# An antibody Fv against a putative Fis-like DNA-binding protein

The target is a putative Fis-like DNA-binding protein from Pseudomonadota, and the binder is an antibody Fv. All structures and outcomes described here are computed, not measured.

Target sequence: MAKSGGKKAPQKKQIKKSAESISHCVERALDNYFEDMDGHDPANIYELVLSQTEKPMLEVVLRQAQGNITKSAEILGINRATLRKKLKKYDLE

Starting design: VH: QVQLVQSGAEVKKPGASVKVSCKAFGYTFTTRALHWVRQAPGQGLEWVGWINPKKGKTRYAQKFQGRVTMTRDTSISTAYMELSRLRSDDTAVYYCARLALGGNDKGDSWGQGTMVTVSS VL: DIQMTQSPSSVSASVGDRVTIACQASQEIVDMFNWYQQRPGKAPQLLIYAASNLASGVPSRFSGSGSGTDFTLTINSLQPEDFATYYCQQYAFFPLTFGGGTKLEIK

A model of the two together, with the target as the first chain:
Amino acid sequence: MAKSGGKKAPQKKQIKKSAESISHCVERALDNYFEDMDGHDPANIYELVLSQTEKPMLEVVLRQAQGNITKSAEILGINRATLRKKLKKYDLE
Amino acid sequence: QVQLVQSGAEVKKPGASVKVSCKAFGYTFTTRALHWVRQAPGQGLEWVGWINPKKGKTRYAQKFQGRVTMTRDTSISTAYMELSRLRSDDTAVYYCARLALGGNDKGDSWGQGTMVTVSS
Amino acid sequence: DIQMTQSPSSVSASVGDRVTIACQASQEIVDMFNWYQQRPGKAPQLLIYAASNLASGVPSRFSGSGSGTDFTLTINSLQPEDFATYYCQQYAFFPLTFGGGTKLEIK
């Protein structure tokens, strides 16, 4: 029985529990997409991943800041002009 | 010149199965995925699934999972789609197609379509 | 699944007119997006790939624009052979999904 050694399994499960991390979600989604695109030439993956992560990040932060642009920019750690540009890109303004 | 030639029209009763063929010409059959797309009369297009002919790997839309089987015979450059437990709402034209889904493809190729009619 | 919402569902127009057809994706798909033309009794045929690029043999009166979620097909100076049904389609996510179609009819 590996019960005494099972405490080291949490270290691997910590990596897998961190699988709900943003990085693991991206990895899992891309692995699935490349599998679904087997027999094709996928392209533009950089922008796909960026837009799929950046837009929901902006949406969540806007809700936390109750629509306040200045507070949203502070939470994101970017300047307000940059934030307005990104909000326009995703039609969130 | 890429050409996909499909088998002829079929009339079936509910509960039966149908197997549609798609023979490929003008390219190396195993190099590209082959998609199946259907269109009910007067309706839009619906993706059924695809097969990678090299390995026989398939993906099906969830709606068809358990009722559709896609196969191929590489020796005759032919793909097949079999749909079982047919219902009247399976009445449609079924197309095989090489789709342009990014990469270097600037064009697609479609079969002429196979009308499958399911009626009592 | 990604919903592709196409508008209008039909358009009546005259030869020489300019026509615009819209398609909206329910999620960000960047430019992983195609337009198809389907003439009556025929299989669909690729018209625009990657949102804005003309497929082989497509006349320059056709153009596509947009990225992200909002896409547009424009036909300048409509010709008799352009009276057909047009479909949008995304390939950013599986299953592949098509818009409901826009039927372009002679007025």

Residues are numbered sequentially along each chain, without an antibody numbering scheme.

In the starting design, the heavy chain covers the acidic end of a target helix and the loop that follows. Heavy-chain K57 and R59 form salt bridges within the target's E35, D36 and D38 cluster, where heavy-chain W50 and N52 add hydrogen bonds. Heavy-chain A33, H35 and L101 gather around target H40.

The light chain lies mainly against helices. Light-chain V30 and M32 meet target L48, light-chain F94 rests on target Y33, D36 and M37, and light-chain E28 reaches target K55 and Y90. Each mutant is made from the running best, initially this design, and compared with it.

## 1. Heavy-chain K57H

Heavy-chain K57H, in CDR-H2, scores level with the starting design and is not kept. Lysine forms salt bridges with target E35 and D38 and a hydrogen bond to the E35 backbone, whereas histidine only grazes D38. These charge pairs apparently contribute little, perhaps because water competes well for them.

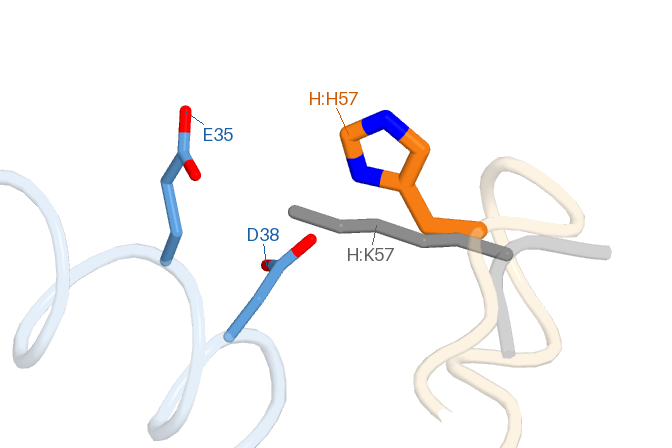
Heavy-chain K57H beside target E35 and D38, with the old side chain gray, the new one orange and target residues blue. Each close-up shows one of several predicted models, with close polar atoms joined by dashes; the text counts only contacts that most of the models share.

## 2. Light-chain D31N

Light-chain D31N, in CDR-L1, scores about the same as the start, which remains the running best. Acid and amide both hydrogen-bond to target N44, so this contact seems to need no charge. The salt bridge from light-chain E28 to target K55 also disappears, without evident cost.

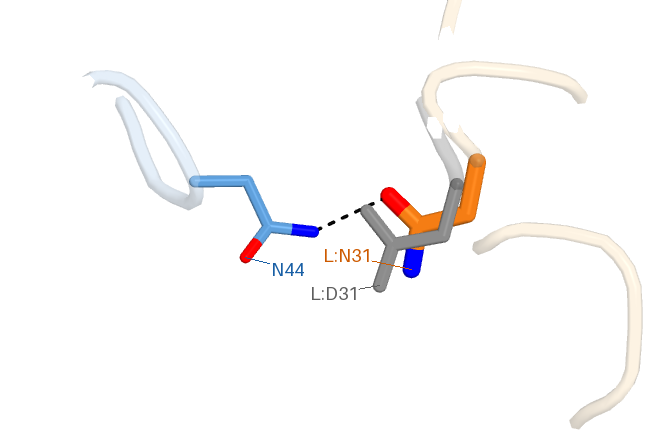
Light-chain D31N beside target N44.

## 3. Light-chain E28S

With light-chain E28S, also in CDR-L1, the mutant scores below the running best. Glutamate lies against target S51, K55 and Y90, pairs with the K55 charge and makes a backbone hydrogen bond to Q52. Serine merely brushes S51, and heavy-chain K57 loses its hydrogen bond to target E35. Since the preceding mutant tolerates losing the salt bridge, reduced packing is the likelier cause in this background.

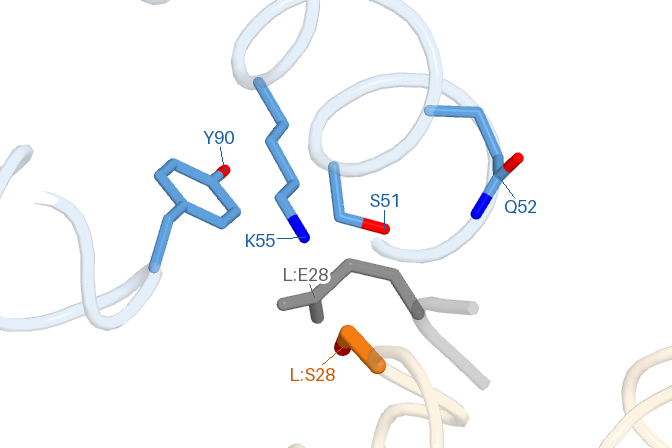
Light-chain E28S with target S51, Q52, K55 and Y90.

## 4. Light-chain M32F

The CDR-L1 mutation light-chain M32F scores above the start and gives a new running best. Methionine touches target N44 and L48; phenylalanine keeps both and reaches Y33. A broad, rigid ring probably fills this largely nonpolar patch more fully. The gain comes although heavy-chain K57 loses its hydrogen bond to the target E35 backbone.

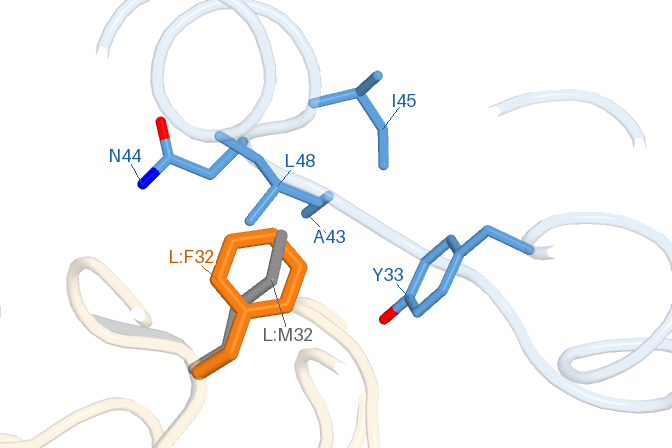
Light-chain M32F among target Y33, A43, N44, I45 and L48.

## 5. Heavy-chain G102Q

Heavy-chain G102Q, in CDR-H3, scores far below the running best. Glycine hardly contacts target D41, and the mutant cannot be placed reliably on the target, so contacts do not explain the drop. The loop may depend on glycine's small size or its access to unusual backbone angles.

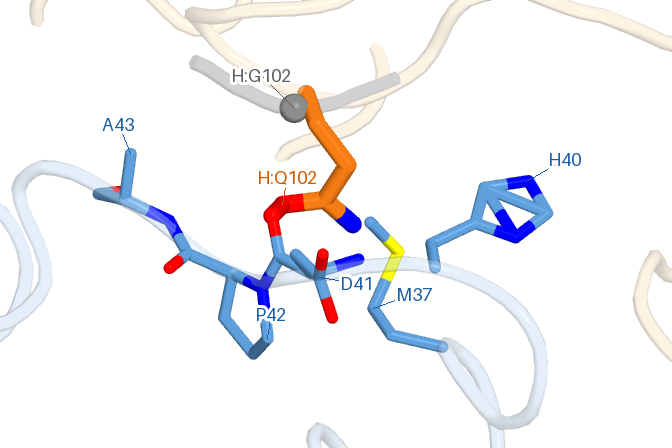
Heavy-chain G102Q near target M37, H40, D41, P42 and A43.

## 6. Light-chain F32M and Y91M

Together, light-chain F32M and Y91M score far below the running best. Beforehand, the phenylalanine contacts target Y33, N44 and L48, and the CDR-L3 tyrosine makes a backbone hydrogen bond to target Y33. The mutant yields no dependable model of the complex. Restoring methionine undoes the earlier gain, but the larger drop suggests that removing the tyrosine ring also costs something.

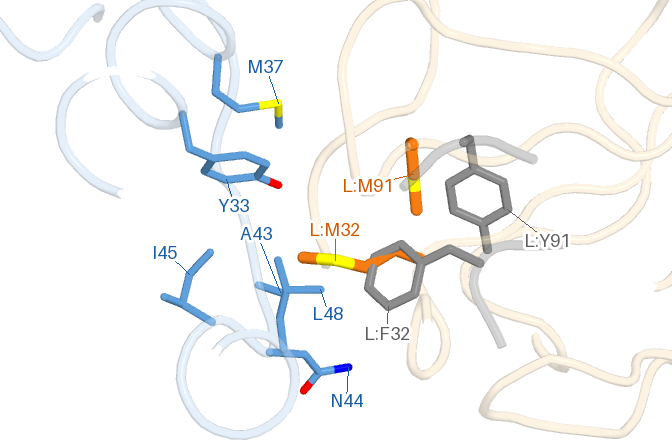
Light-chain F32M and Y91M with target Y33, M37, N44 and L48.

## 7. Heavy-chain A33R

The mutant carrying heavy-chain A33R, in CDR-H1, scores below the running best. Alanine fits against target G39 and H40, with a main-chain hydrogen bond to G39. Arginine instead bonds to the backbones of target E35 and D38 and forms a salt bridge with D38, while heavy-chain K57 loses its own. One charge pair thus replaces another, and the long, charged side chain may be costly to accommodate.

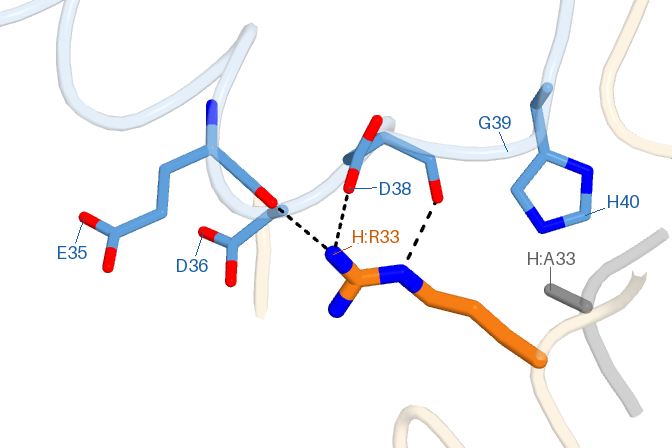
Heavy-chain A33R beside target E35, D36, D38, G39 and H40.

## 8. Light-chain F32N

Light-chain F32N scores far below the running best. Asparagine exchanges the ring's packing against target Y33, N44 and L48 for hydrogen bonds to N44 and the A43 backbone. Neither these nor new contacts from light-chain E28, V30 and A92 compensate. The order of phenylalanine, methionine and asparagine suggests that this site rewards nonpolar bulk.

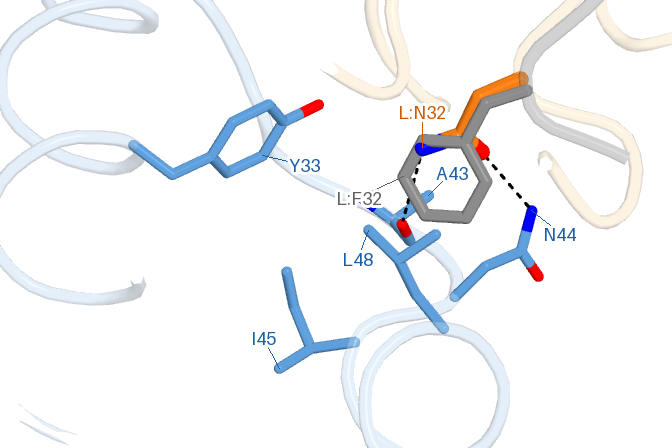
Light-chain F32N among target Y33, A43, N44, I45 and L48.

## 9. Heavy-chain A33Q and G103K

Combining heavy-chain A33Q and G103K gives a mutant that scores above the running best, and both mutations are carried forward. Glutamine trades alanine's contacts with target G39 and H40 for packing against D38 and hydrogen bonds to the E35 and D36 backbones. In CDR-H3, lysine rests on target A43, and glycine's main-chain bond to D41 is lost.

Elsewhere, heavy-chain W50 shifts its hydrogen bond from the backbone to the side chain of target D36, and heavy-chain K57 loses its salt bridge to target D38. A neutral amide may suit the target backbone, and lysine the acidic surroundings, but neither mutation can be credited alone.

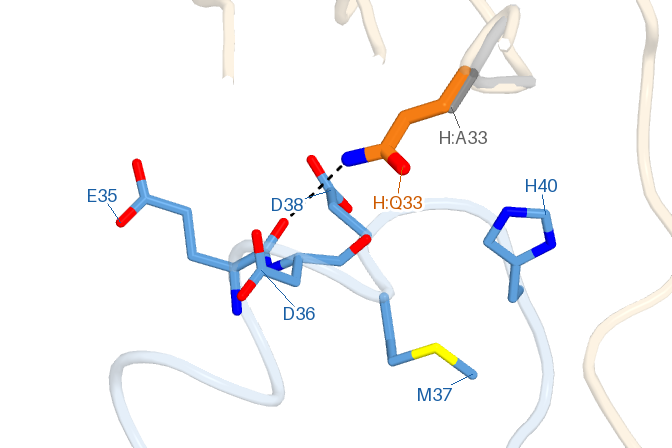
Heavy-chain A33Q with target E35, D36, M37, D38 and H40, the old binder laid onto the new pose.

## 10. Heavy-chain R32L and light-chain E28A

Heavy-chain R32L with light-chain E28A scores below the running best. In CDR-H1, leucine replaces arginine's hydrogen bond to the target G39 backbone with packing against G39 and H40. Alanine retains the backbone bond to target Q52 but loses glutamate's contacts with S51, K55 and Y90. That loss resembles light-chain E28S and may explain the result, although the two mutations are not separated.

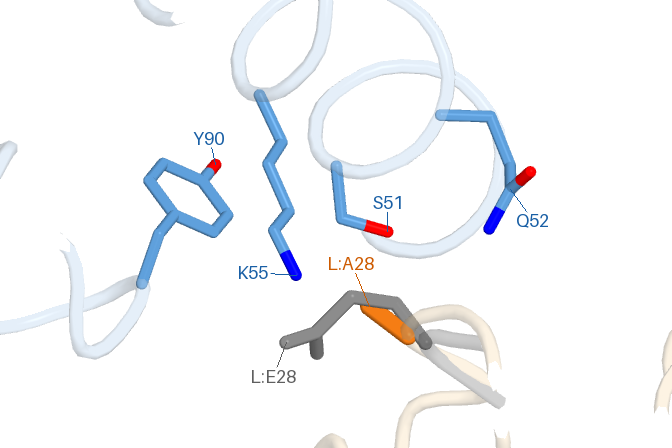
Light-chain E28A with target S51, Q52, K55 and Y90.

## 11. Heavy-chain R32I

Heavy-chain R32I scores above the running best and takes its place. Isoleucine gives up arginine's hydrogen bond to target G39 and lies against G39 and H40. Neighboring heavy-chain Q33 gains a main-chain hydrogen bond with target D38 while losing its bond to D36. A compact nonpolar side chain plausibly seats CDR-H1 better on the target loop; any similar benefit of leucine may be masked in the preceding pair.

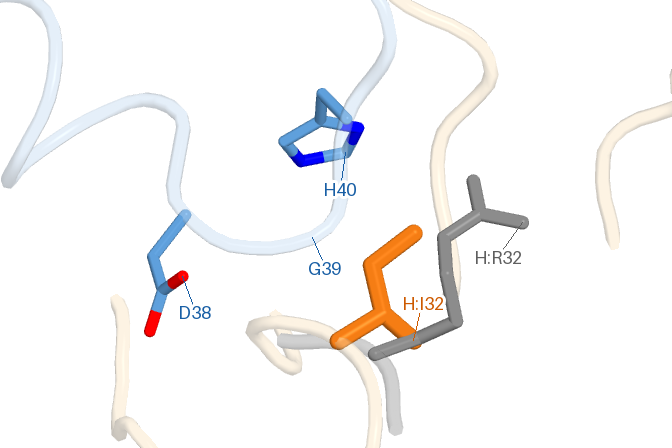
Heavy-chain R32I beside target D38, G39 and H40.

## 12. Light-chain E28D

Light-chain E28D scores on a par with the running best and is not adopted. In this background, glutamate contacts only target S51 and Q52, no longer K55 or Y90. The shorter aspartate just skims S51 and Y90. Shortening may cost little because glutamate now has less to lose.

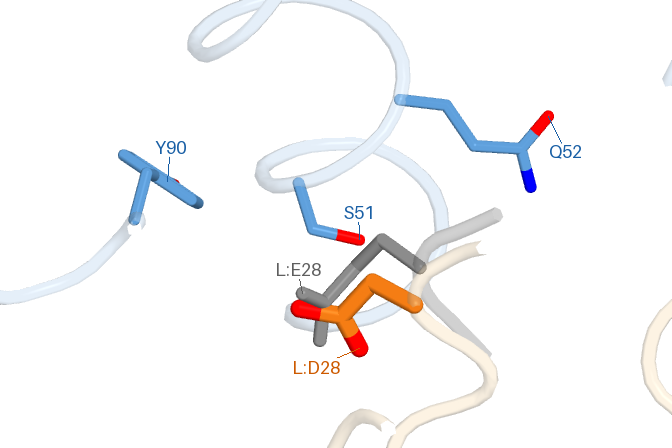
Light-chain E28D near target S51, Q52 and Y90.

## 13. Light-chain E28Y

With light-chain E28Y, the mutant scores level with the running best, so glutamate stays. Tyrosine packs against target S51 and Y90 but lacks the backbone bond to Q52. The added aromatic contact may roughly offset the lost bond.

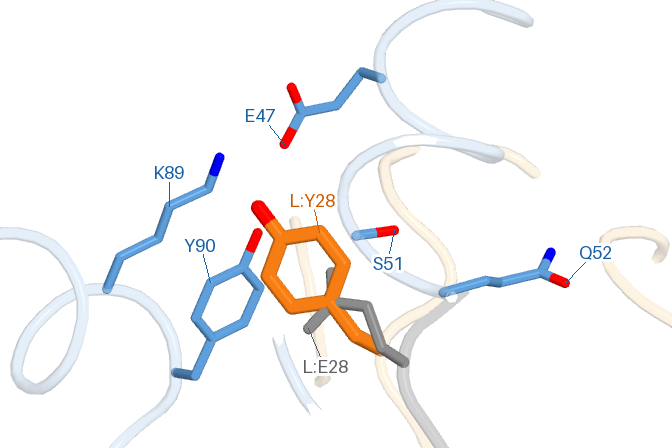
Light-chain E28Y with target E47, S51, Q52, K89 and Y90.

## 14. Heavy-chain G102R

Heavy-chain G102R scores below the running best. Where glycine lightly touches target D41 and P42, arginine presses against H40 and D41. However, the main-chain bond from heavy-chain Q33 to target D38 disappears, as does the bond from heavy-chain H35 to target H40. The added bulk appears to disturb the surrounding fit.

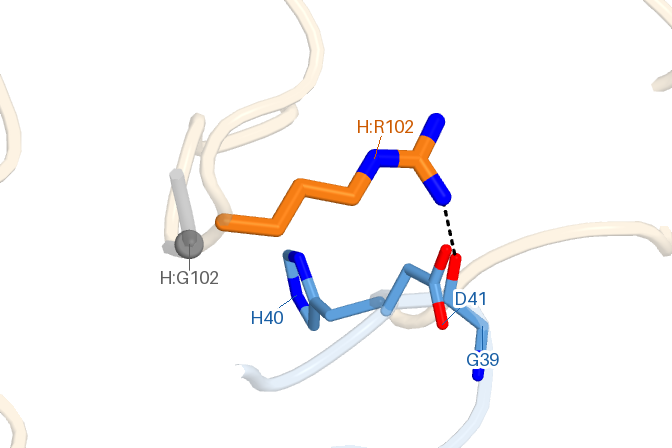
Heavy-chain G102R with target G39, H40 and D41, the old binder laid onto the new pose.

## 15. Heavy-chain G102Y and light-chain F93Y

The pair heavy-chain G102Y and light-chain F93Y scores below the running best. The heavy-chain tyrosine reaches target A43 in place of glycine's faint contacts with D41 and P42. The CDR-L3 tyrosine loses phenylalanine's packing against target Q52 and only grazes Y33. Heavy-chain Q33 again loses its main-chain bond to target D38. Either mutation could be responsible, though the result fits a preference for glycine.

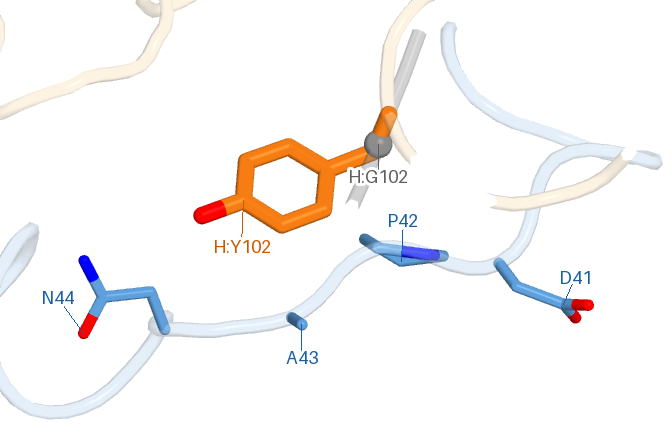
Heavy-chain G102Y near target D41, P42, A43 and N44.

## 16. Heavy-chain N104E

Heavy-chain N104E, in CDR-H3, scores about the same as the running best and is not retained. Asparagine scarcely meets target D41, and glutamate brings a like charge close to it. Any repulsion seems small, perhaps because solvent screens it.

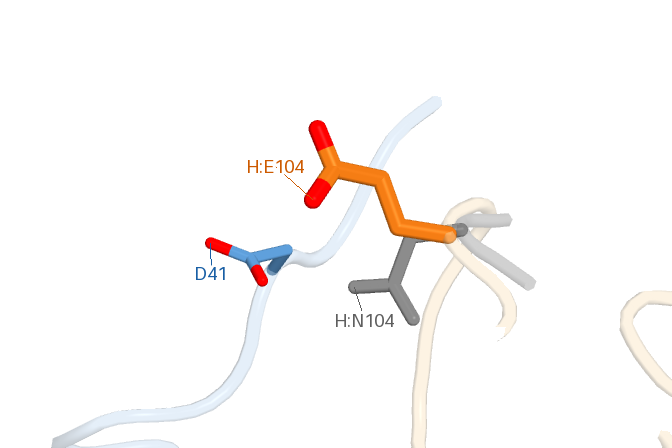
Heavy-chain N104E beside target D41.

## 17. Heavy-chain H35L and L101T

Heavy-chain H35L and L101T together score far below the running best. In CDR-H1, histidine's hydrogen bond to target H40 is lost, and leucine finds no stable contact. In CDR-H3, threonine touches and hydrogen-bonds to H40 but gives up leucine's packing against target M37. Contacts at heavy-chain I32, Q33 and W50 also shift. Disrupted enclosure of target H40 is a plausible cause, with each mutation's share unknown.

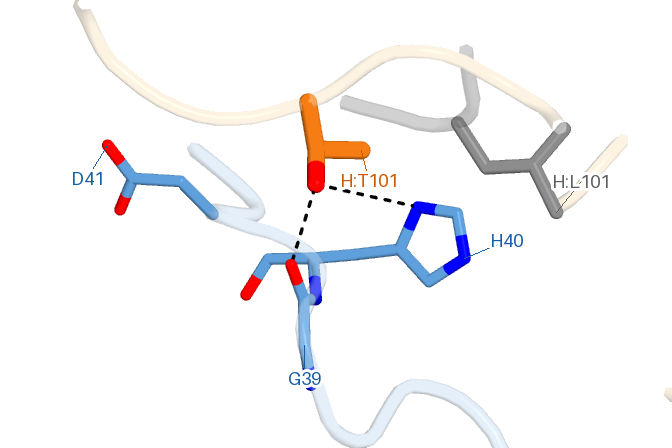
Heavy-chain L101T with target G39, H40 and D41, the old binder laid onto the new pose.

## The final design and what the target favors

The overall best is mutant 11, which carries light-chain M32F and heavy-chain R32I, A33Q and G103K. It scores far above the start, and its interface is predicted with moderate confidence.

Final design: VH: QVQLVQSGAEVKKPGASVKVSCKAFGYTFTTIQLHWVRQAPGQGLEWVGWINPKKGKTRYAQKFQGRVTMTRDTSISTAYMELSRLRSDDTAVYYCARLALGKNDKGDSWGQGTMVTVSS VL: DIQMTQSPSSVSASVGDRVTIACQASQEIVDFFNWYQQRPGKAPQLLIYAASNLASGVPSRFSGSGSGTDFTLTINSLQPEDFATYYCQQYAFFPLTFGGGTKLEIK

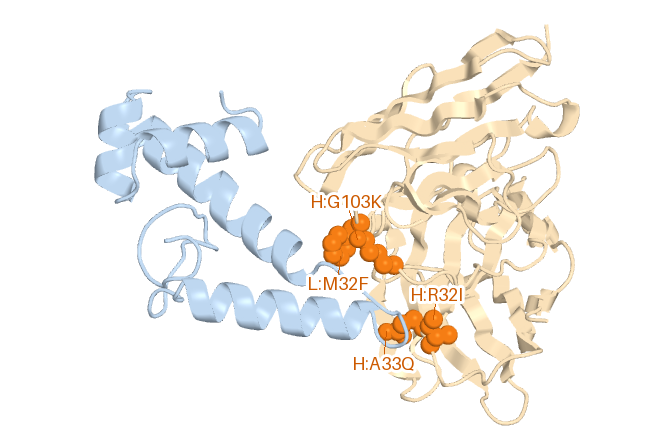
The final complex, with the target pale blue, the binder pale orange and side chains that differ from the start as orange spheres.

The predictions favor an aromatic ring at light-chain position 32, against target Y33, N44, I45 and L48, and a compact nonpolar side chain at heavy-chain position 32, against target G39 and H40. Two heavy-chain combinations are supported only as pairs: Q33 with K103, contacting target E35, D38 and A43, and H35 with L101, around target H40. Heavy-chain W50, N52 and R59 and light-chain F94 also form the modelled interface, but remain untested.

Heavy-chain positions 57 and 104 and light-chain position 31 tolerate the substitutions tried. Light-chain position 28 accepts either acid or tyrosine in the final background, although serine scores lower in the starting one. The predictions argue against replacing heavy-chain G102, placing arginine at heavy-chain position 33 or putting a small polar residue at light-chain position 32, and they suggest keeping light-chain Y91. Although this target surface is acidic, they favor close packing and an undisturbed loop fit over additional salt bridges.